The target was a CSD domain-containing protein.

Target sequence: MPTGTIARLLIDKGFGFIRDESGIEHFFHRSAVRGAVFELLREGQRVEFTSEDSTKGPRAGDVRLIES

Starting nanobody, numbered sequentially along the chain: QVQLVESGGGLVQPGGSLRLSCVASGFTSVRSVYVELGWFRQAPGKEREGLSRIDEDNPSYTSYSDSVKGRFTISRDNAKNTVYLQMNSLKPEDTAVYYCARTVYRIYSLPEITYWGQGTQVTVSS

Predicted starting complex, target first:
């Protein structure tokens, strides 16, 4: 599974962005977060995720924290 | 070429209802990863105030300012590229020009861009 780091987090709006190992950013909505509470996420945390290209750019699903 | 056009404004008595519509056109598939649609208003001599917002991709994800919560409902019709504001229990203090807005969030920490409609007048008066 792709891995990356939470690069930007807009808690009040319910979404954020993950920067993957290649430097590409993937959008994620709070509904994509698994095994964690979205509101408790922090920028800089490492995650694994699935990704899908869309007309609006890369979008992440099944976002899960990974142990550092 | 990017346009937001509001309609549905007018004169209404206190306690009445109106439904505003905002039709979007000219938006191409820019690599914008998140779009927020919203309604704002501005009364004479006052600052523009945000009323409600809805996610383009997740229409159940909405929020409202305290001044309109319970009275106004935002909704969206994906097939028509249209966002609505149902306004119930209208009060004289709701008198304002109402604006539709589309905010585009971009990747790589680029600043978001907000597009505004021309506005539609709503007047609540006896």
């Amino acid at each position: 599974m792709p891995t990356g780091t939470i690069a930007r987090l807009l808690i009040d709006k319910g979404f954020g962005f993950i920067r993957d190992e290649s430097g590409i950013e993937h959008f994620f909505h709070r509904s994509a977060v698994r095994g964690a509470v979205f509101e408790l996420l922090r920028e800089g945390q490492r995650v694994e995720f699935t990704s899908e290209d869309s007309t609006k750019g890369p979008r992440a699903g099944d976002v899960r924290l990974i142990e550092s | 070429q990017v346009q937001l056009v509001e309609s549905g404004g007018g004169l209404v008595q206190p306690g009445g209802s109106l439904r505003l519509s905002c039709v979007a056109s000219g938006f191409t598939s820019v690599r914008s990863v998140y779009v927020e649609l919203g309604w704002f208003r501005q009364a004479p001599g006052k600052e523009r105030e945000g009323l409600s917002r809805i996610d383009e991709d997740n229409p159940s994800y909405t929020s409202y300012s305290d001044s309109v919560k319970g009275r106004f409902t935002i909704s969206r019709d994906n097939a028509k590229n249209t966002v609505y504001l149902q306004m119930n229990s209208l009060k004289p203090e709701d008198t304002a020009v109402y604006y539709c807005a589309r905010t585009v969030y971009r990747i790589y920490s680029l600043p978001e861009i907000t597009y505004w409609g021309q506005g539609t007048q709503v007047t609540v008066s006896s």

All structures and effects on binding were computed rather than measured, and may be mistaken.

## Design 1

The first design combined Val33→His in the binder's CDR1 with Arg106→Ala in CDR3. Val33 lay against target Phe17 and Phe27 and made backbone hydrogen bonds with Lys56 and Arg59, whereas Arg106 only grazed Phe17. The pair was expected to reduce affinity, so the starting design was retained. No reliable pose emerged, and neither edit could be singled out.

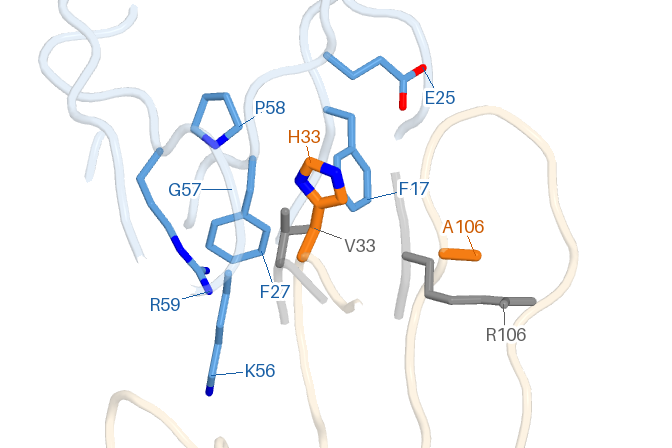
Val33→His and Arg106→Ala, with old side chains in gray, new ones in orange and target residues, including Phe17, Phe27 and Lys56, in blue. Only one of the repeated predictions is pictured each time, with dashes for its possible hydrogen bonds; the text goes by what most predictions agree on, which may be fewer bonds.

## Design 2

Tyr105→Val replaced a CDR3 ring that rested on target Leu10, Lys13 and Phe15. By the model, this design was less likely to bind than the start, and it was set aside. Its pose was uncertain, but valine was plausibly too short to span those three residues.

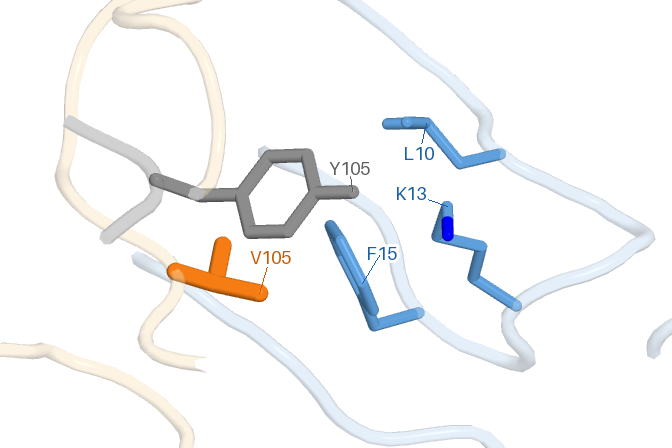
Tyr105→Val beside target Leu10, Lys13 and Phe15.

## Design 3

Tyr61→Glu changed a CDR2 residue lying against target Arg30, and Ile107→Tyr a CDR3 residue touching target Glu25. Together they were expected to enhance affinity, and both were carried forward.

The pose shifted. Tyr107 contacted target Phe17, Glu25, His26, Phe27, Gly57 and Pro58 and hydrogen-bonded to the backbone of Lys56 and Pro58, while binder Tyr108 gained a bond to the Glu25 backbone. Glu61 merely brushed target His29 and Arg30. Tyrosine seemed to suit an aromatic patch edged by exposed backbone, although its contribution was not isolated.

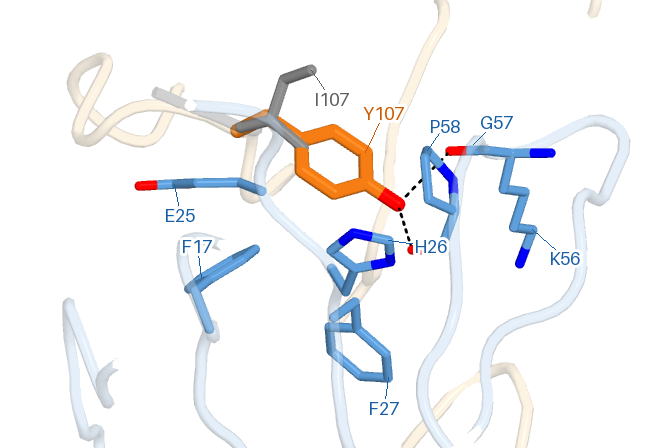
Ile107→Tyr among target Phe17, Glu25, Phe27, Lys56 and Pro58.

## Design 4

Tyr108→Gly removed a CDR3 side chain that covered target Ile24 and Glu25 and hydrogen-bonded to the latter's backbone. The edit was expected to reduce affinity relative to design 3 and was dropped. Gly108 kept only a main-chain bond to Glu25, and binder Tyr107 lost its bond to target Lys56. The missing ring packing was a likely cause.

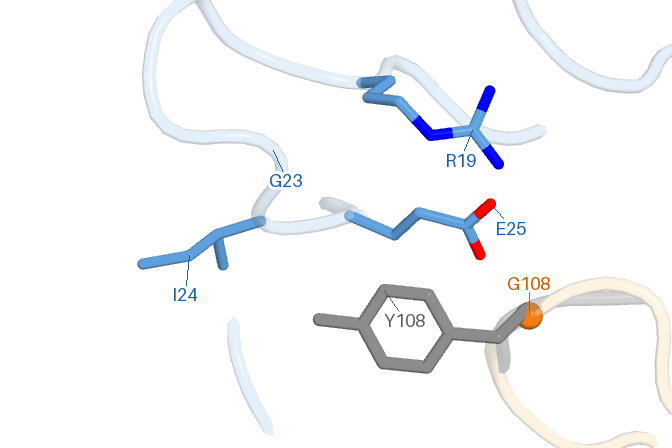
Tyr108→Gly near target Arg19, Gly23, Ile24 and Glu25.

## Design 5

Tyr108→Glu exchanged the same ring over target Ile24 and Glu25 for an acid. The model rated this design far less likely to bind than design 3, which remained the best design so far. No dependable pose was obtained, though repulsion from Glu25 may have compounded the loss of the ring.

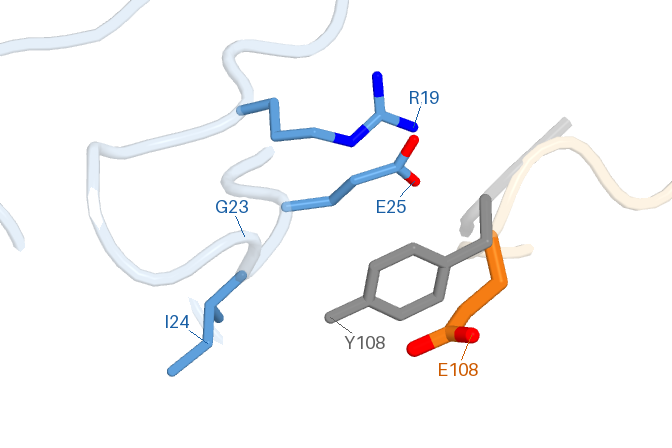
Tyr108→Glu near target Arg19, Gly23, Ile24 and Glu25.

## Design 6

Arg106→Val altered a CDR3 residue in marginal contact with target Phe17. It was expected to reduce affinity compared with design 3 and was not kept. Valine touched Phe17 just as lightly, so the contacts did not explain the result.

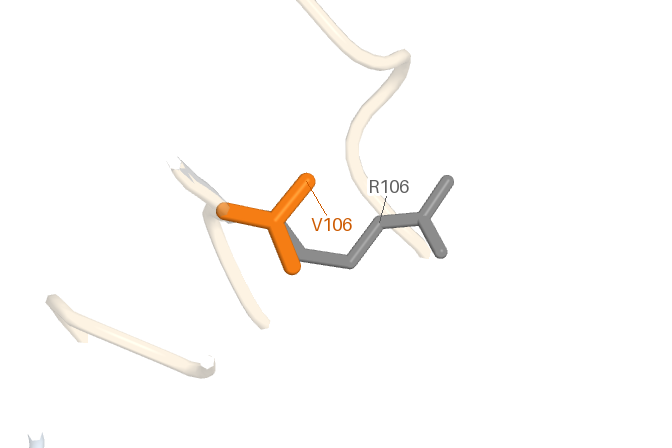
Arg106→Val, with no target residue close enough to be drawn.

## Design 7

Ser32→Asn lengthened a CDR1 residue that, in design 3, only skimmed target Lys56. This edit was expected to enhance affinity greatly, and it gave the best design so far.

Binder Asn32 and Val33 both formed backbone-to-backbone hydrogen bonds with Lys56, and binder Arg31 gained a salt bridge to target Asp53 and a bond to the Ser54 backbone. In exchange, Val33 left target Phe17 and Phe27, and binder Glu36 lost its salt bridge to target Lys13. Because Asn32 bonded through its main chain, it probably acted by settling CDR1 against the target loop.

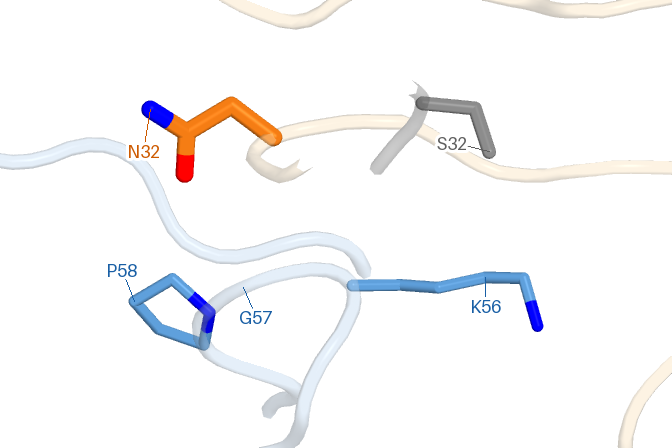
Ser32→Asn beside target Lys56, Gly57 and Pro58, with the old binder laid onto the new pose.

## Design 8

Asn32→Glu placed a charge on the residue whose backbone paired with target Lys56. Predicted affinity was essentially that of design 7, and asparagine stayed. Glu32 scarcely reached Lys56, and the bonds recently gained by binder Arg31 and Val33 disappeared. New packing may have compensated, with Arg31 against target Lys56 and Gly57, and Val33 against Phe27.

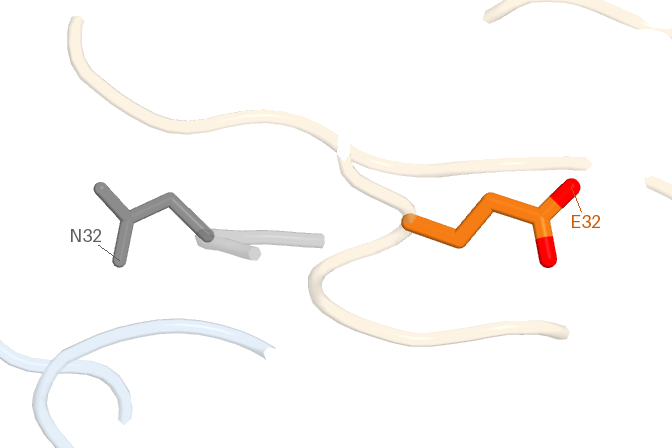
Asn32→Glu, with the old binder laid onto the new pose and no target residue near enough to draw.

## Design 9

Tyr107→Arg replaced the ring seated on target Phe17, Glu25, Phe27, Gly57 and Pro58. The result was much less likely to bind than design 7, by the model, and was discarded. Arginine bonded to the target backbone at Glu25, Lys56 and Pro58 but no longer packed against Phe27 or Pro58, and binder Arg31 lost its links to target Asp53 and Ser54. Extra hydrogen bonds apparently could not replace the fit of tyrosine.

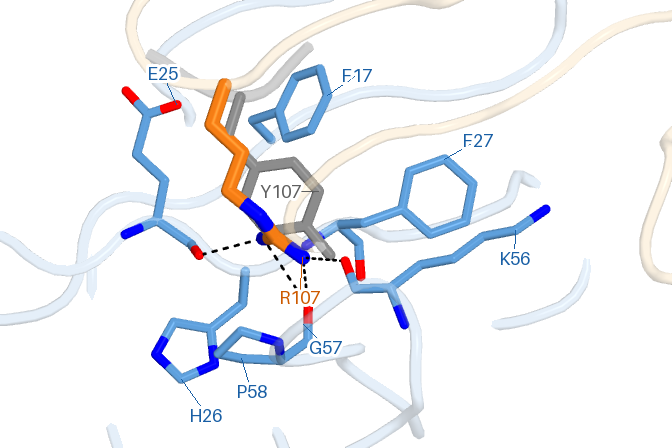
Tyr107→Arg among target Phe17, Glu25, Phe27, Lys56 and Pro58.

## Design 10

Glu61→Asn neutralized a CDR2 residue that touched target His29 and hydrogen-bonded to target Ser31. The model found it about as likely to bind as design 7, so glutamate was retained. Asn61 kept the His29 contact without the hydrogen bond, suggesting that neither that bond nor the charge mattered much.

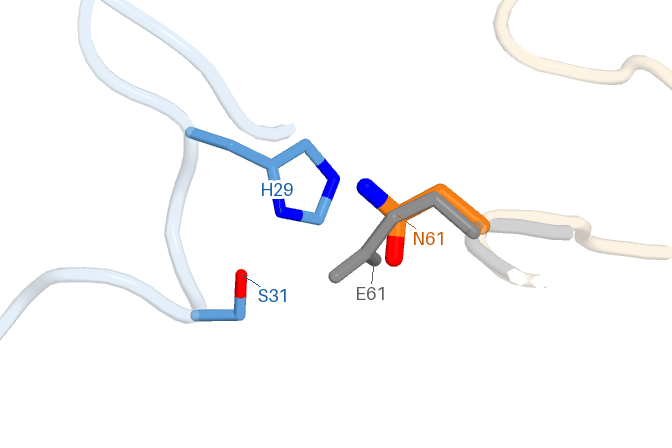
Glu61→Asn beside target His29 and Ser31.

## Design 11

Arg31→Ser removed the binder side chain linked to target Asp53 and Ser54, while Tyr107→Trp enlarged the ring over target Phe17 and Phe27. The combination was expected to reduce affinity sharply, leaving design 7 in place.

Trp107 kept tyrosine's packing partners and added a bond to the target Glu25 backbone. However, the new serine only grazed target Thr55 and Lys56, and binder Val33 and Val35 lost their packing against Lys56. The bulkier ring may have displaced CDR1, but the two edits were not separated.

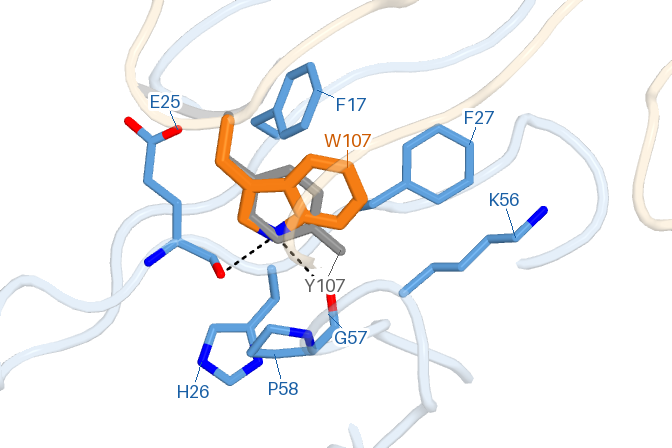
Tyr107→Trp among target Phe17, Glu25, Phe27 and Pro58.

## Design 12

Asn58→Asp added a negative charge at a CDR2 position with no persistent target contact. By the model, the design was more likely to bind than design 7, and it became the best design so far.

Asp58 made no lasting contact either. Elsewhere, binder Asp55 gained a salt bridge to target Arg59, binder Val33 lost its bond to that arginine, and binder Arg31 settled against target Gly57. The benefit was presumably indirect, perhaps reflecting a more acidic CDR2 facing target Lys56 and Arg59.

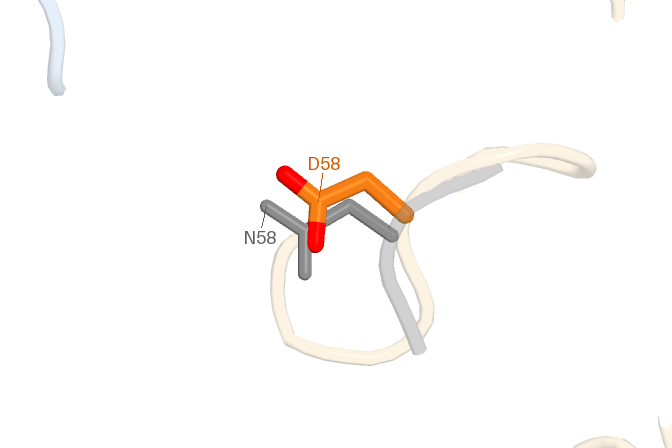
Asn58→Asp, with no target residue close enough to be drawn.

## Design 13

Tyr34→Phe and Tyr108→Phe each removed a hydroxyl. Tyr34, in CDR1, lay on target Phe15, Phe27 and His29, and Tyr108 on target Ile24 and Glu25. No appreciable change in affinity was expected, and design 12 was kept. Phe34 preserved all three contacts. Phe108 lost Ile24 and one hydrogen bond but still rested on Glu25, so the rings appeared to matter more than their hydroxyls.

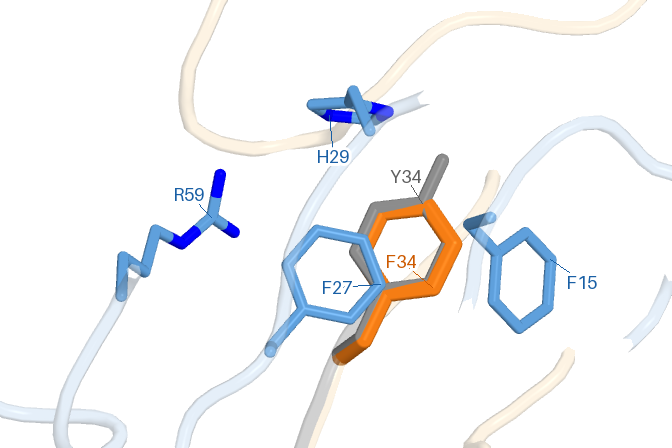
Tyr34→Phe beside target Phe15, Phe27, His29 and Arg59.

## Design 14

Tyr34→Val removed the ring on target Phe15, Phe27 and His29, and Glu61→Ser shortened the residue contacting target His29 and Ser31. This design was far less likely to bind than design 12, by the model, and neither edit was kept.

Val34 touched target Phe17 and Phe27 but not Phe15 or His29. Ser61 hydrogen-bonded to His29, while binder Asp55 lost its hold on that histidine. Since position 61 had tolerated asparagine, the lost ring was the likelier, though unproven, cause.

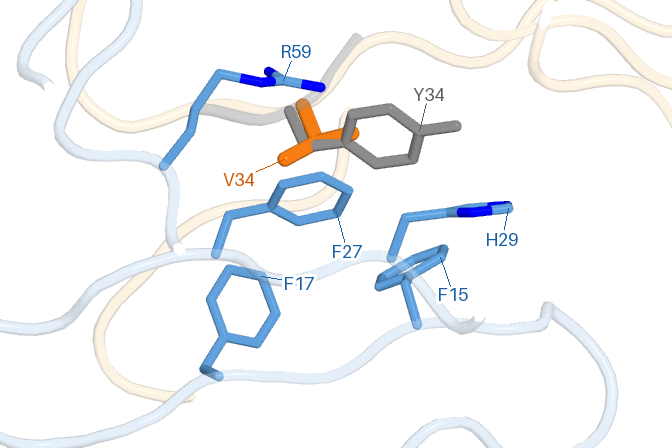
Tyr34→Val beside target Phe15, Phe17, Phe27 and His29.

## Design 15

Glu61→Tyr, beside target His29 and Ser31, was paired with Tyr108→Gly, over target Ile24 and Glu25. The edits were expected to reduce affinity against design 12 and were dropped. Tyr61 kept glutamate's contacts, but Gly108 offered only backbone bonds to target Arg8 and Glu25, and binder Glu112 lost its salt bridge to Arg8. The resemblance to design 4 pointed to the missing ring at 108.

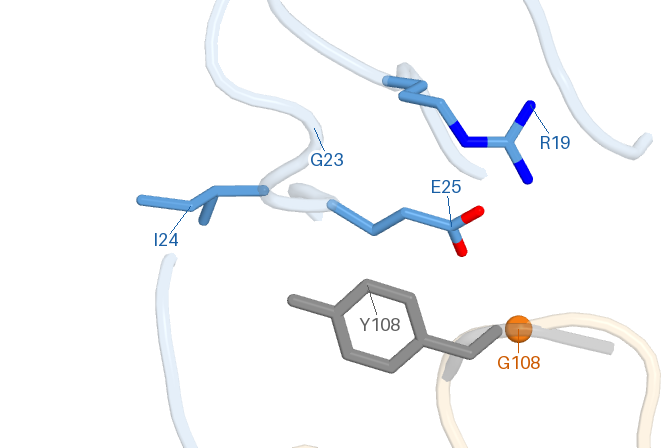
Tyr108→Gly near target Arg19, Gly23, Ile24 and Glu25.

## Design 16

Tyr105→Ala and Tyr108→Leu replaced two CDR3 rings, one on target Leu10, Lys13 and Phe15, the other on target Ile24 and Glu25. A large reduction in affinity was expected, and design 12 stood. The binder could not be placed with confidence, but the outcome agreed with earlier losses of either ring.

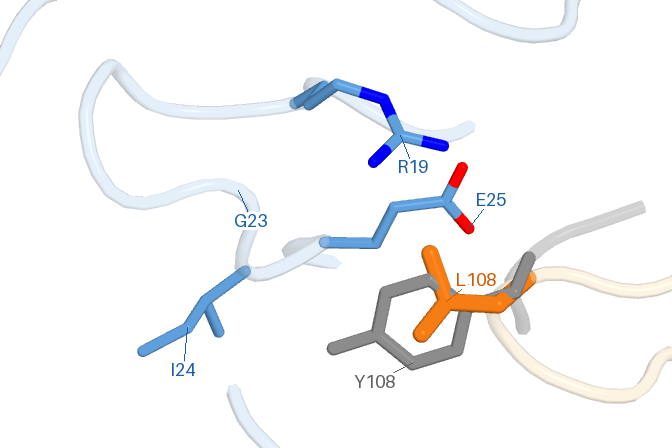
Tyr108→Leu near target Arg19, Gly23, Ile24 and Glu25.

## Design 17

Arg31→Ser and Asp57→Ser replaced binder residues that formed salt bridges, the first with target Asp53 and the second with target Lys56 and Arg59. By the model, binding was about as likely as for design 12, which was retained. Binder Ser31 only brushed the target loop, while Ser57 hydrogen-bonded to Lys56. These bridges may have contributed little, as is common for pairs exposed to water, which cast more suspicion on tryptophan in design 11.

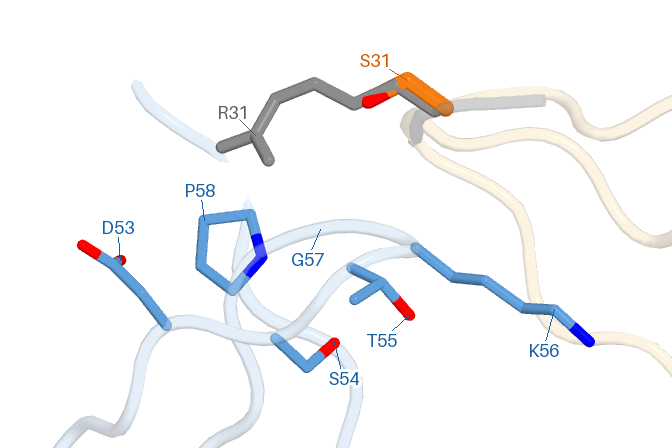
Arg31→Ser beside the target segment from Asp53 to Pro58.

## The best design and the target's preferences

Design 12 ranked best overall. It carried Ser32→Asn, Asn58→Asp, Tyr61→Glu and Ile107→Tyr, had a confidently predicted interface and was, by the model, far more likely to bind than the start.

Final sequence: QVQLVESGGGLVQPGGSLRLSCVASGFTSVRNVYVELGWFRQAPGKEREGLSRIDEDDPSETSYSDSVKGRFTISRDNAKNTVYLQMNSLKPEDTAVYYCARTVYRYYSLPEITYWGQGTQVTVSS

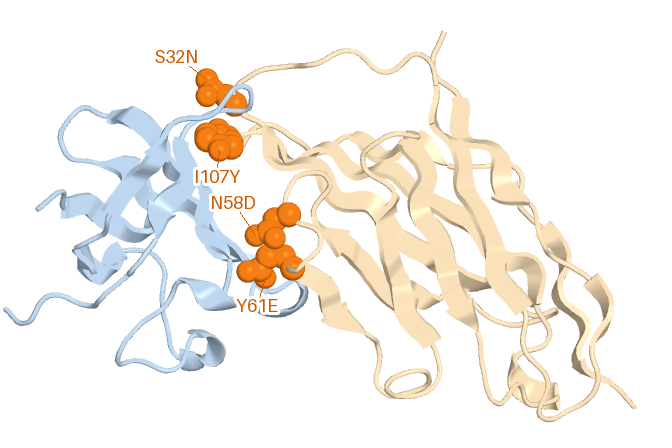
The final complex, with the target in pale blue, the binder in pale orange and side chains differing from the start as orange spheres.

The predictions favored aromatic rings at four binder positions: 34 on target Phe15, Phe27 and His29; 105 on Leu10, Lys13 and Phe15; 107 on Phe17, Phe27 and Pro58; and 108 on Glu25. Phenylalanine served at 34 and 108, whereas the best designs had tyrosine at 107.

Around these rings, they favored binder Asn32, with the CDR1 backbone paired to target Lys56, although glutamate did about as well through different contacts. They also favored an acidic CDR2, including Asp58, near target Lys56 and Arg59. Binder position 61 accepted asparagine, and 31 and 57 jointly accepted serine.

The predictions argued against small or aliphatic replacements for the rings, an acid at 108, arginine and probably tryptophan at 107, and replacing Arg106 despite its sparse contacts. Overall, they rewarded well-fitting aromatic side chains more consistently than individual hydrogen bonds or salt bridges.